The target was a bacterial HMA domain-containing protein: MGAEDYQILTASAMQNILVFKTNIQSEGDLHIVKQIMCAIGIEDWNVDRKDIDCVLRVVSNEFSETQMIAHVTAAGFVCEELE

The starting binder was an antibody Fv, numbered sequentially along each chain: VH: DVQLQESGPSLVKPSQTLSLTCSVTGDTSTVGLLSWIRKFPGNRLEYMGYVYIDDITYYNPSLKSRISITRDTSKNQYYLDLNSVTTEDTATYYCANLSFNYWGQGTLVTVSA VL: DIVLTQSPATLSVTPGNSVSLSCRASQSVDDDLHWYQQKSHESPRLLIKYATERESGIPSRFSGSGSGTDFTLSINSVETEDFGMYFCQQDMINSVTFGGGTKLEIK

The predicted pose of the binder on its target:
Amino acid sequence: MGAEDYQILTASAMQNILVFKTNIQSEGDLHIVKQIMCAIGIEDWNVDRKDIDCVLRVVSNEFSETQMIAHVTAAGFVCEELE
Amino acid sequence: DVQLQESGPSLVKPSQTLSLTCSVTGDTSTVGLLSWIRKFPGNRLEYMGYVYIDDITYYNPSLKSRISITRDTSKNQYYLDLNSVTTEDTATYYCANLSFNYWGQGTLVTVSA
Amino acid sequence: DIVLTQSPATLSVTPGNSVSLSCRASQSVDDDLHWYQQKSHESPRLLIKYATERESGIPSRFSGSGSGTDFTLSINSVETEDFGMYFCQQDMINSVTFGGGTKLEIK
Repeated sequence: MGAEDYQILTASAMQNILVFKTNIQSEGDLHIVKQIMCAIGIEDWNVDRKDIDCVLRVVSNEFSETQMIAHVTAAGFVCEELE
Repeated sequence: DVQLQESGPSLVKPSQTLSLTCSVTGDTSTVGLLSWIRKFPGNRLEYMGYVYIDDITYYNPSLKSRISITRDTSKNQYYLDLNSVTTEDTATYYCANLSFNYWGQGTLVTVSA
Repeated sequence: DIVLTQSPATLSVTPGNSVSLSCRASQSVDDDLHWYQQKSHESPRLLIKYATERESGIPSRFSGSGSGTDFTLSINSVETEDFGMYFCQQDMINSVTFGGGTKLEIK
């Protein structure tokens, strides 16, 4: 494994997982969320739509919880920190 | 309910910059991401690009960096600048929201000497 | 670029009859395919989103089907207000393209 590969693996291990309560539910909602995640550069995310809280999981080292709430609410969804 | 309305010049000379404004009124929270689309003579539609919050943008590669899309959050206005226009940029220009279920009325821009 | 090919280019129909409009994608777009109506001097009107989901306020005579590369817009019992242009559109990530349109006209 080269030095570049080691640095890439080390950086990936330090990623943060952010979780939110949302109202993302329909297939259409997921498409909108996919567009927004692409626009802001987030590739690793999912929504558990079977959960009563419609939990959104986002892996990002670049965004705070506050910034993520702003982006998700600007797309037209309810988004709150999940404690 | 949201309303979108395009405004700007109807005639632009070749080599100039085409500048348009999209004004948003009503429930501005339903816009999300603001897109520009144009329709050429002959009914061909072309997606031009979008702007989102925090000035995140996407531009159609076919416009080769001639395009700039910006916004003024305090005015709920979005702007399209298209540089170095030619007669091939003659089209009706539309703005539309994220879901493409709200469109402006469209504004015809003619590029002619 | 994903090319959307609509056929036929023009479709003449007597009001009351049903029609189907075709949109074919050059590569799979999954269900990211949407349909619009545009009448003369009007803005596009979203009819069907995500291949099959009718937009709010759109009459039930409009329906969409298909996935992947082959998509169909069906209009059951065409009414006089339905004449105009119909466009398909795809929006796979950072790639938004429109079909060339089908003109629906009175026979």

All structures and binding effects described here, however plausible, were computed rather than measured.

## Variant 1: VH 53 and VL 91

VH isoleucine 53 was mutated to serine, and VL aspartate 91 to alanine. The isoleucine had rested against target Ala70, His71 and Ala74, while the aspartate had hydrogen-bonded to target Gln35. With these mutations, the predicted association deteriorated sharply, and the starting design remained the incumbent, the best design so far. No reliable pose emerged. Losing a hydrophobic patch, a hydrogen bond or both could have been responsible.

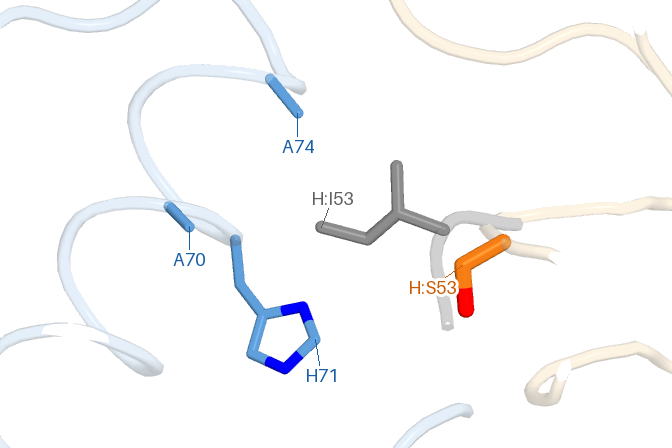
VH isoleucine 53 to serine beside target Ala70, His71 and Ala74, with the old side chain gray, the new one orange and target residues blue. The close-ups each come from a single predicted structure, whose polar contacts are dashed; only those that persist from model to model count as bonds in the text.

## Variant 2: VL 32

VL aspartate 32, which grazed target His31 and Lys34, was mutated to glutamate. The prediction was that this was probably a neutral change, and it was not kept. Glu32 lay against target His31 and hydrogen-bonded to it, presumably because the extra methylene extended its reach. That new bond did not translate into a computed advantage.

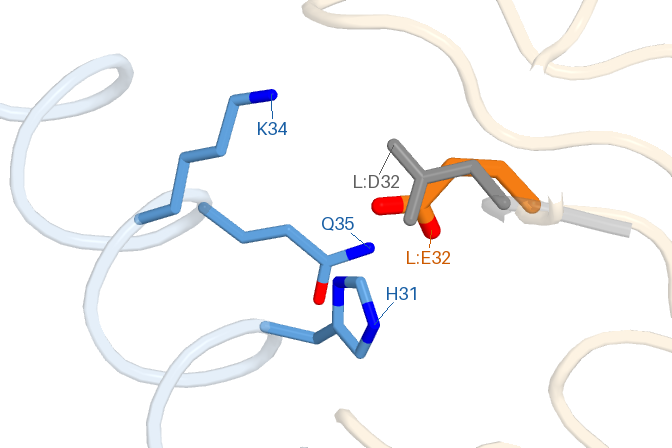
VL aspartate 32 to glutamate, with target His31, Lys34 and Gln35.

## Variant 3: VH 50

VH tyrosine 50, which leaned on target Ala39, was mutated to asparagine. Against the incumbent, the variant was predicted to be far worse and was dropped. It could not be placed on the target with confidence. A small amide may have failed to replace the ring's bulk, either at the interface or in supporting the neighboring binder loops.

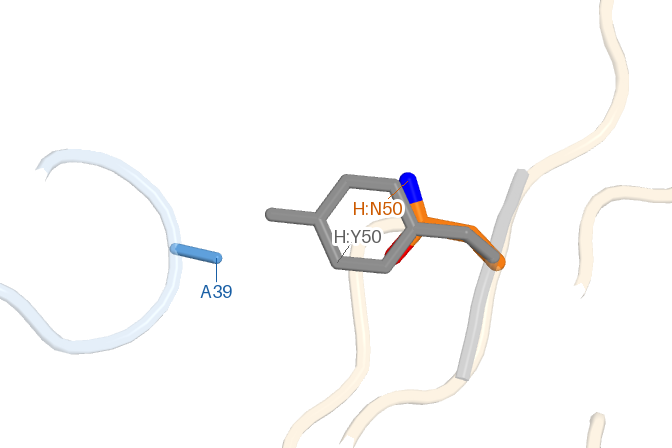
VH tyrosine 50 to asparagine near target Ala39, with the variant laid onto the earlier design's pose.

## Variant 4: VH 32

VH glycine 32, in marginal contact with target Ala74, was mutated to leucine. With leucine there, the modelled association seemed to weaken, so glycine stayed. The variant's pose was uncertain. Glycine allows close approach and unusual backbone angles, and a large side chain may have interfered with either.

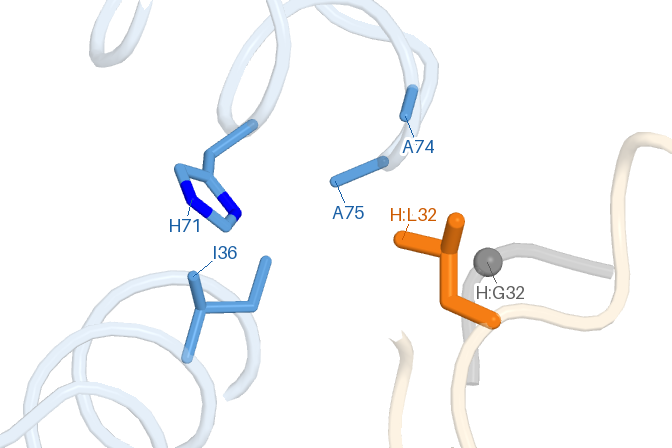
VH glycine 32 to leucine, with target Ile36, His71, Ala74 and Ala75.

## Variant 5: VH 33

VH leucine 33, which only brushed target Ile36, was mutated to phenylalanine. By prediction this was probably a better binder, and it became the incumbent. Phe33 packed against target Gln35, Ile36 and Ala39, while VH Tyr50 gave up its packing on that alanine. The broad, nonpolar ring likely covered this stretch of helix more fully than leucine could.

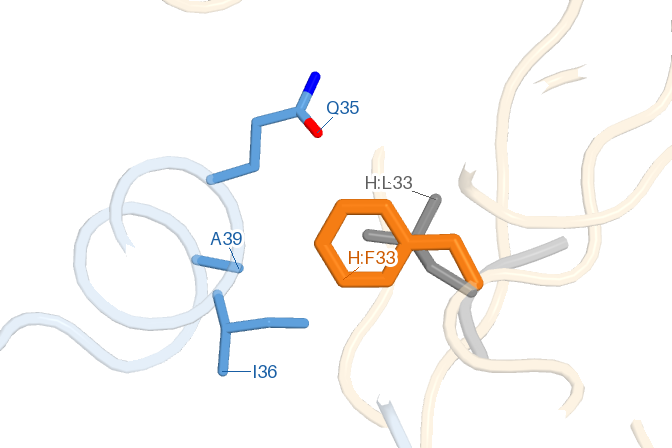
VH leucine 33 to phenylalanine, with target Gln35, Ile36 and Ala39.

## Variant 6: VH 32 and VH 99

VH glycine 32 was mutated to lysine, and VH serine 99 to methionine. In the new incumbent, the glycine shared a backbone-to-backbone hydrogen bond with target Ala74, and the serine just reached target Ile32. Relative to that design, the computed result was much worse, and neither mutation was kept. No dependable pose was found. Crowding at VH 32 would fit the earlier leucine result, although methionine may also have contributed.

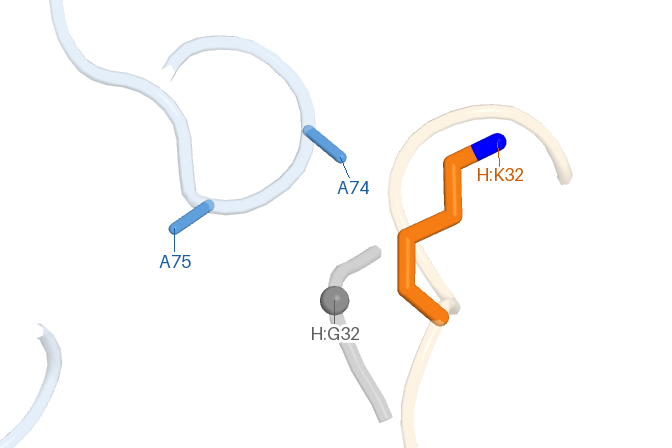
VH glycine 32 to lysine, with target Ala74 and Ala75.

## Variant 7: VH 30 and VL 31

VH threonine 30 was mutated to leucine, and VL aspartate 31 to histidine. The threonine had sat against target Gly76, whereas the aspartate had no persistent contact. With both mutations, the predicted association seemed to hold, and the incumbent stayed.

Neither new side chain engaged the target steadily. VH Tyr52 gained a hydrogen bond to the backbone of target Ala75, but VH Gly32 lost its bond to target Ala74 and VH Leu98 its packing on target Ile36. These shifts may have roughly cancelled.

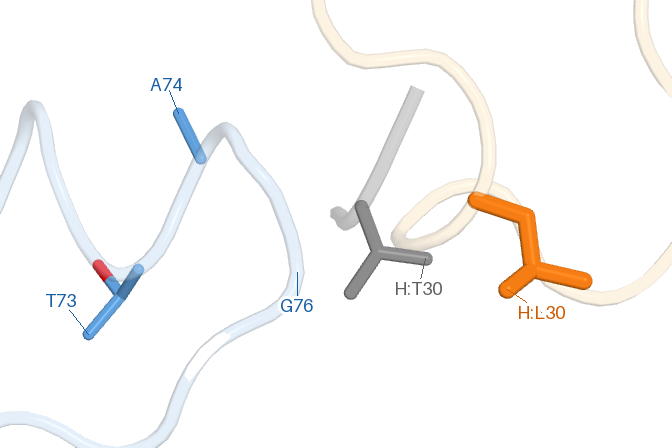
VH threonine 30 to leucine, with target Thr73, Ala74 and Gly76.

## Variant 8: VL 94

VL asparagine 94, which lightly touched target Cys38, was mutated to histidine. This was modelled as a probably neutral change and was not carried forward. His94 settled against the same cysteine, but a little more contact with one small residue was apparently of limited value.

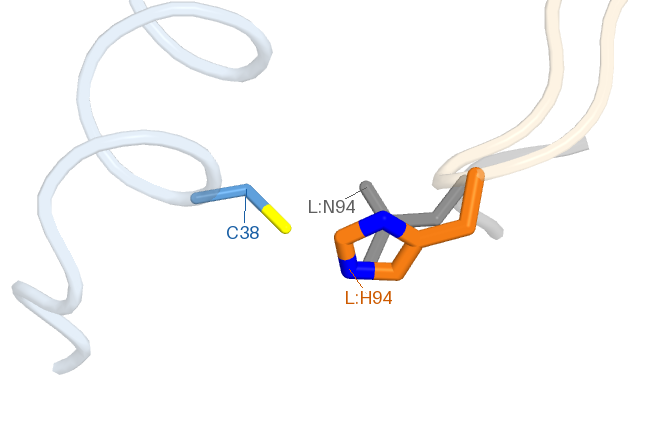
VL asparagine 94 to histidine, with target Cys38.

## Variant 9: VH 30 and VH 33

VH threonine 30 was mutated to phenylalanine, and VH phenylalanine 33 to glutamine. The former had contacted target Gly76, and the latter target Gln35, Ile36 and Ala39. Compared with the incumbent, predicted binding was far poorer, and the pair was discarded. There was no trustworthy pose to inspect. Replacing the ring at VH 33 with a polar amide was the likelier cause, since VH 30 had tolerated leucine, but the mutations were not tested separately.

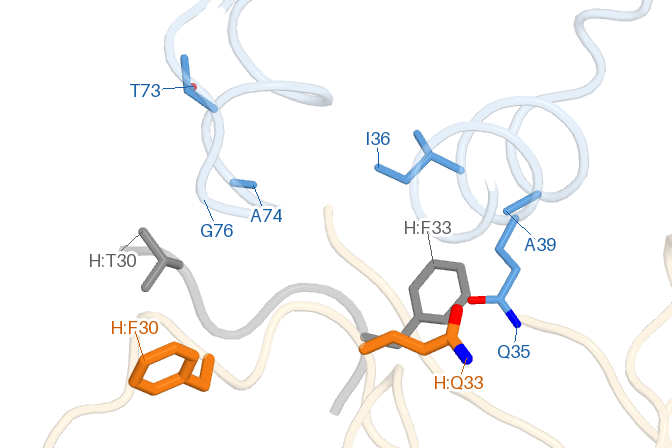
VH phenylalanine 33 to glutamine and threonine 30 to phenylalanine, with target Gln35, Ile36, Ala39, Thr73, Ala74 and Gly76.

## Variant 10: VH 52

VH tyrosine 52 was mutated to isoleucine. The tyrosine had packed against target Ile36, His71 and Ala74 and hydrogen-bonded to the backbone of that histidine. With isoleucine, the computed association deteriorated greatly, so tyrosine was retained. The binding geometry became uncertain. A shorter, branched side chain without a hydroxyl probably could not bridge the two helical segments as tyrosine had.

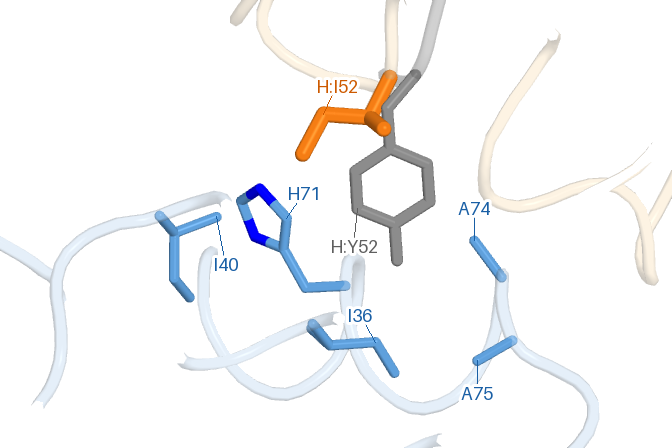
VH tyrosine 52 to isoleucine, with target Ile36, Ile40, His71, Ala74 and Ala75.

## Variant 11: VH 29

VH serine 29, which skimmed target Thr73 and Ala74, was mutated to threonine. The change was probably neutral for predicted binding, and the incumbent stood. Thr29 made the same faint contacts, suggesting that an added methyl group neither filled useful space nor got in the way.

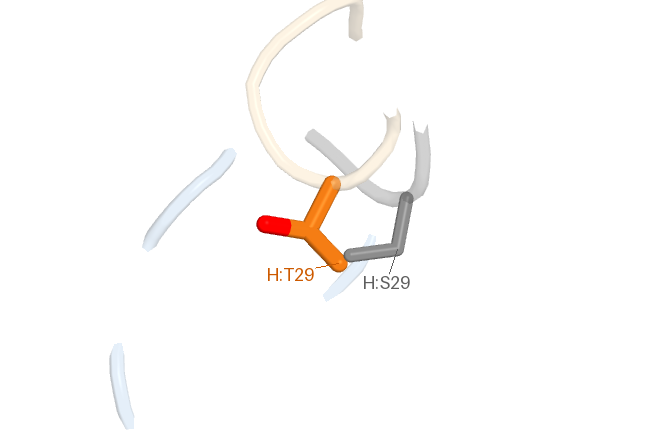
VH serine 29 to threonine, with no target residue close enough to be drawn.

## Variant 12: VH 31 and VH 99

VH valine 31 was mutated to isoleucine, and VH serine 99 to histidine. They had made glancing contact with target Ala74 and Ile32, respectively. Set against the incumbent, the variant was predicted to be about equivalent and was not adopted.

VH Ile31 had no lasting contact, while VH His99 rested on target Ile32. VL Ile93 gained packing on target Gln35, but VH Leu98 lost its packing on target Ile36. Contact seemed to have been redistributed without net benefit.

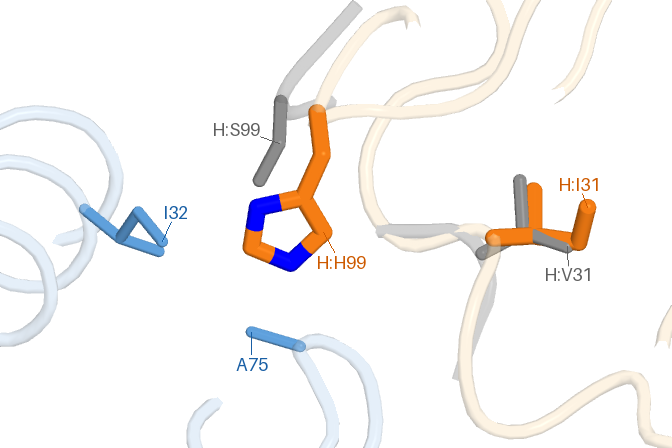
VH serine 99 to histidine and valine 31 to isoleucine, with target Ile32 and Ala75.

## Variant 13: VH 29

VH serine 29, at the fringe of target Thr73 and Ala74, was mutated to tyrosine. With this mutation, the predicted association seemed to decline, and serine stayed. Tyr29 still only grazed those residues, and VH Leu98 no longer packed against target Ile36. That loss had also occurred in neutral variants, so the contacts did not explain the result well.

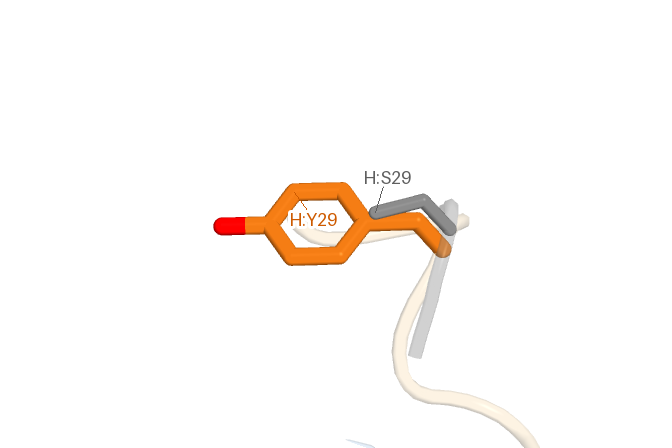
VH serine 29 to tyrosine, with no target residue near enough to be shown.

## Variant 14: VH 98 and VL 91

VH leucine 98 was mutated to methionine, and VL aspartate 91 to asparagine. The leucine had lain against target Ile32 and Ile36, and the aspartate had hydrogen-bonded to target Gln35. The prediction marked this as probably a far better binder, and it became the incumbent.

VH Met98 kept leucine's partners and added target Gln35, which VL Asn91 now only brushed. VL Ile93 also packed against that glutamine, and VL Asp31 gained a hydrogen bond to target His31, although VH Phe33 lost its packing on target Ile36. Flexible methionine may have fitted the helix better, and removing a charge may have lowered the cost of shielding VL 91 from water. Neither mutation could be credited alone.

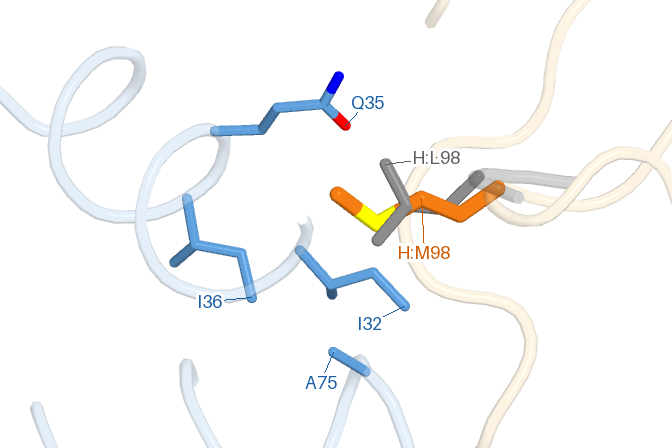
VH leucine 98 to methionine, with target Ile32, Gln35, Ile36 and Ala75.

## Variant 15: VH 29 and VH 33

VH serine 29 was mutated to phenylalanine, and VH phenylalanine 33 to tyrosine. The serine had grazed target Thr73 and Ala74, and the phenylalanine had covered target Gln35 and Ala39. Next to the incumbent, modelled binding was much worse, and both mutations were dropped.

VH Phe29 merely skimmed target Thr73 through Gly76, and VH Tyr33 kept only target Ala39. VH Tyr50, Tyr52 and Asp54 gained packing on target Ala39, Ile40 and His71, respectively. However, the hydrogen bonds from VH Gly32 to target Ala74 and VL Asp31 to target His31 disappeared, as did the packing of VL Tyr50 on target Gly28. Bulk at VH 29, a hydroxyl at VH 33 or both may have disturbed the fit.

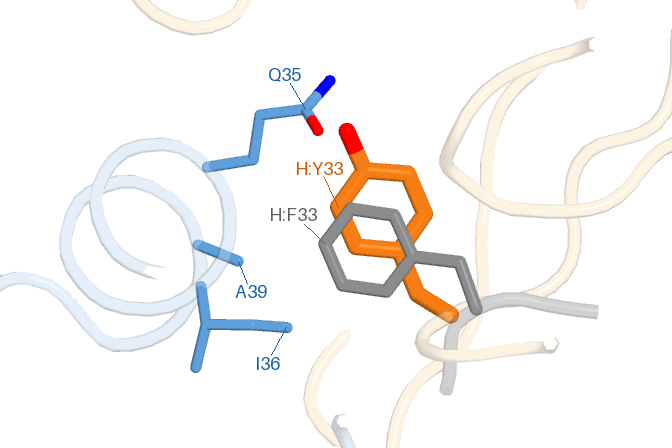
VH phenylalanine 33 to tyrosine, with target Gln35, Ile36 and Ala39.

## Variant 16: VH 32 and VH 54

VH glycine 32 was mutated to phenylalanine, and VH aspartate 54 to threonine. Both had made hydrogen bonds, the glycine to the backbone of target Ala74 and the aspartate to target His71. With this pair, the predicted association deteriorated severely, and the incumbent was kept.

The pose shifted, and packing replaced both bonds: VH Phe32 met target Ile32 and Ala75, and VH Thr54 met target His71. VH Tyr52 traded its bond to that histidine's backbone for one to its side chain and lost its packing on target Ala74. VH Thr30 left target Gly76, while VH Phe33 regained target Ile36. The new ring plausibly displaced the binder, though threonine's share remained unknown.

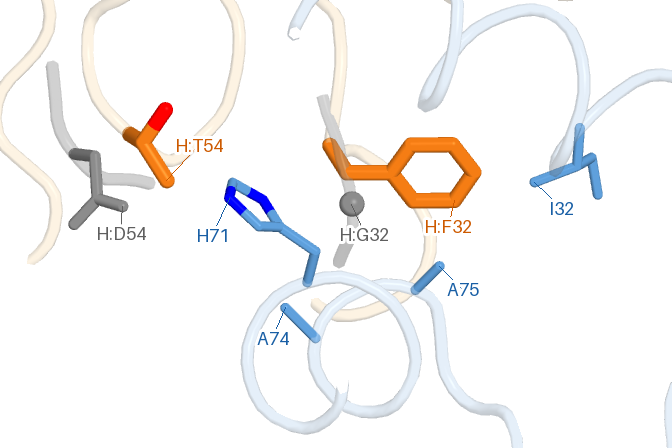
VH glycine 32 to phenylalanine and aspartate 54 to threonine, with target Ile32, His71, Ala74 and Ala75.

## Variant 17: VH 50 and VL 50

VH tyrosine 50 was mutated to histidine, and VL tyrosine 50 to phenylalanine. The VH residue had scarcely reached target Ala39, while the VL residue had rested on target Gly28 and His31. This was computed to be, in all likelihood, a far worse binder, and it was not kept.

VH His50 had no stable contact, and VL Phe50 retained only target His31. The missing VL hydroxyl may have mattered. Alternatively, given the earlier asparagine result, VH Tyr50 may have supported the binding loops despite touching the target so little.

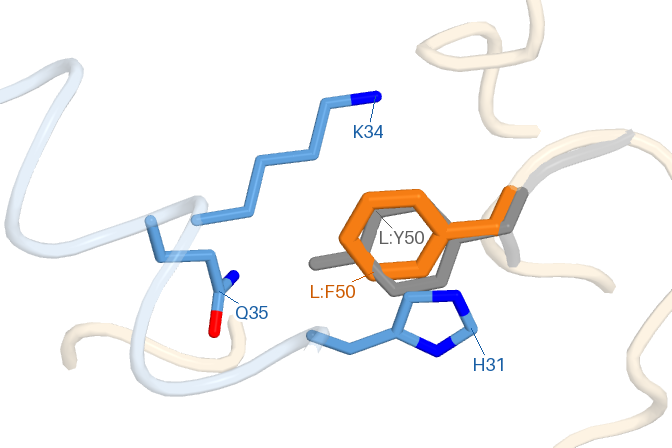
VL tyrosine 50 to phenylalanine near target His31, Lys34 and Gln35, with the old binder laid onto the new pose.

## The resulting design

Variant 14 was the best overall and was predicted to bind far better than the start. It carried VH leucine 33 to phenylalanine, VH leucine 98 to methionine and VL aspartate 91 to asparagine.

Its sequence was: VH: DVQLQESGPSLVKPSQTLSLTCSVTGDTSTVGFLSWIRKFPGNRLEYMGYVYIDDITYYNPSLKSRISITRDTSKNQYYLDLNSVTTEDTATYYCANMSFNYWGQGTLVTVSA VL: DIVLTQSPATLSVTPGNSVSLSCRASQSVDDDLHWYQQKSHESPRLLIKYATERESGIPSRFSGSGSGTDFTLSINSVETEDFGMYFCQQNMINSVTFGGGTKLEIK

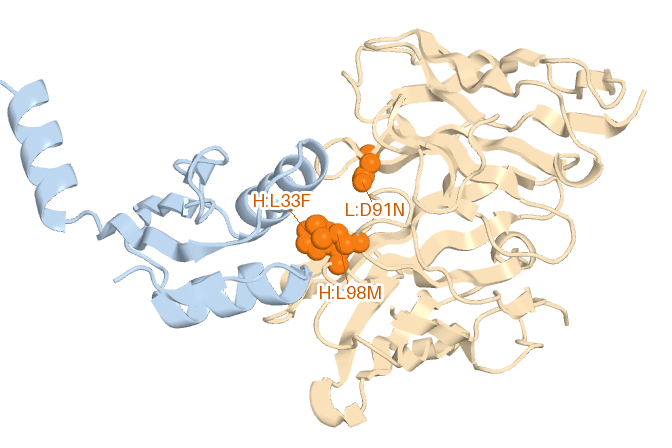
The whole final complex, with the target pale blue, the binder pale orange and side chains that differ from the start as orange spheres.

## What the predictions favored

The predictions favored nonpolar coverage of the target helix running through Ile32, Gln35, Ile36 and Ala39. Phenylalanine at VH 33 helped on its own, and methionine at VH 98 was favored together with uncharged asparagine at VL 91. VH Tyr52 linked that helix to target His71 and Ala74, while VH Gly32 allowed close backbone contact. Around this core, the best design used isoleucines at VH 53, VH 56 and VL 93 for packing, aspartates at VH 54 and VL 31 for hydrogen bonds to target histidines, and tyrosine at position 50 of both chains.

The predictions disfavored large side chains at VH 32, aromatic rings at VH 29 and the smaller replacements tried at VH 50 and VH 52. More polar residues at VH 33 and VH 53 also fared poorly, though only paired mutations tested them. Extra contacts at VL 32, VL 94 or VH 99 brought no evident gain, so the modelled preference was for a well-fitted core over additional contacts around it.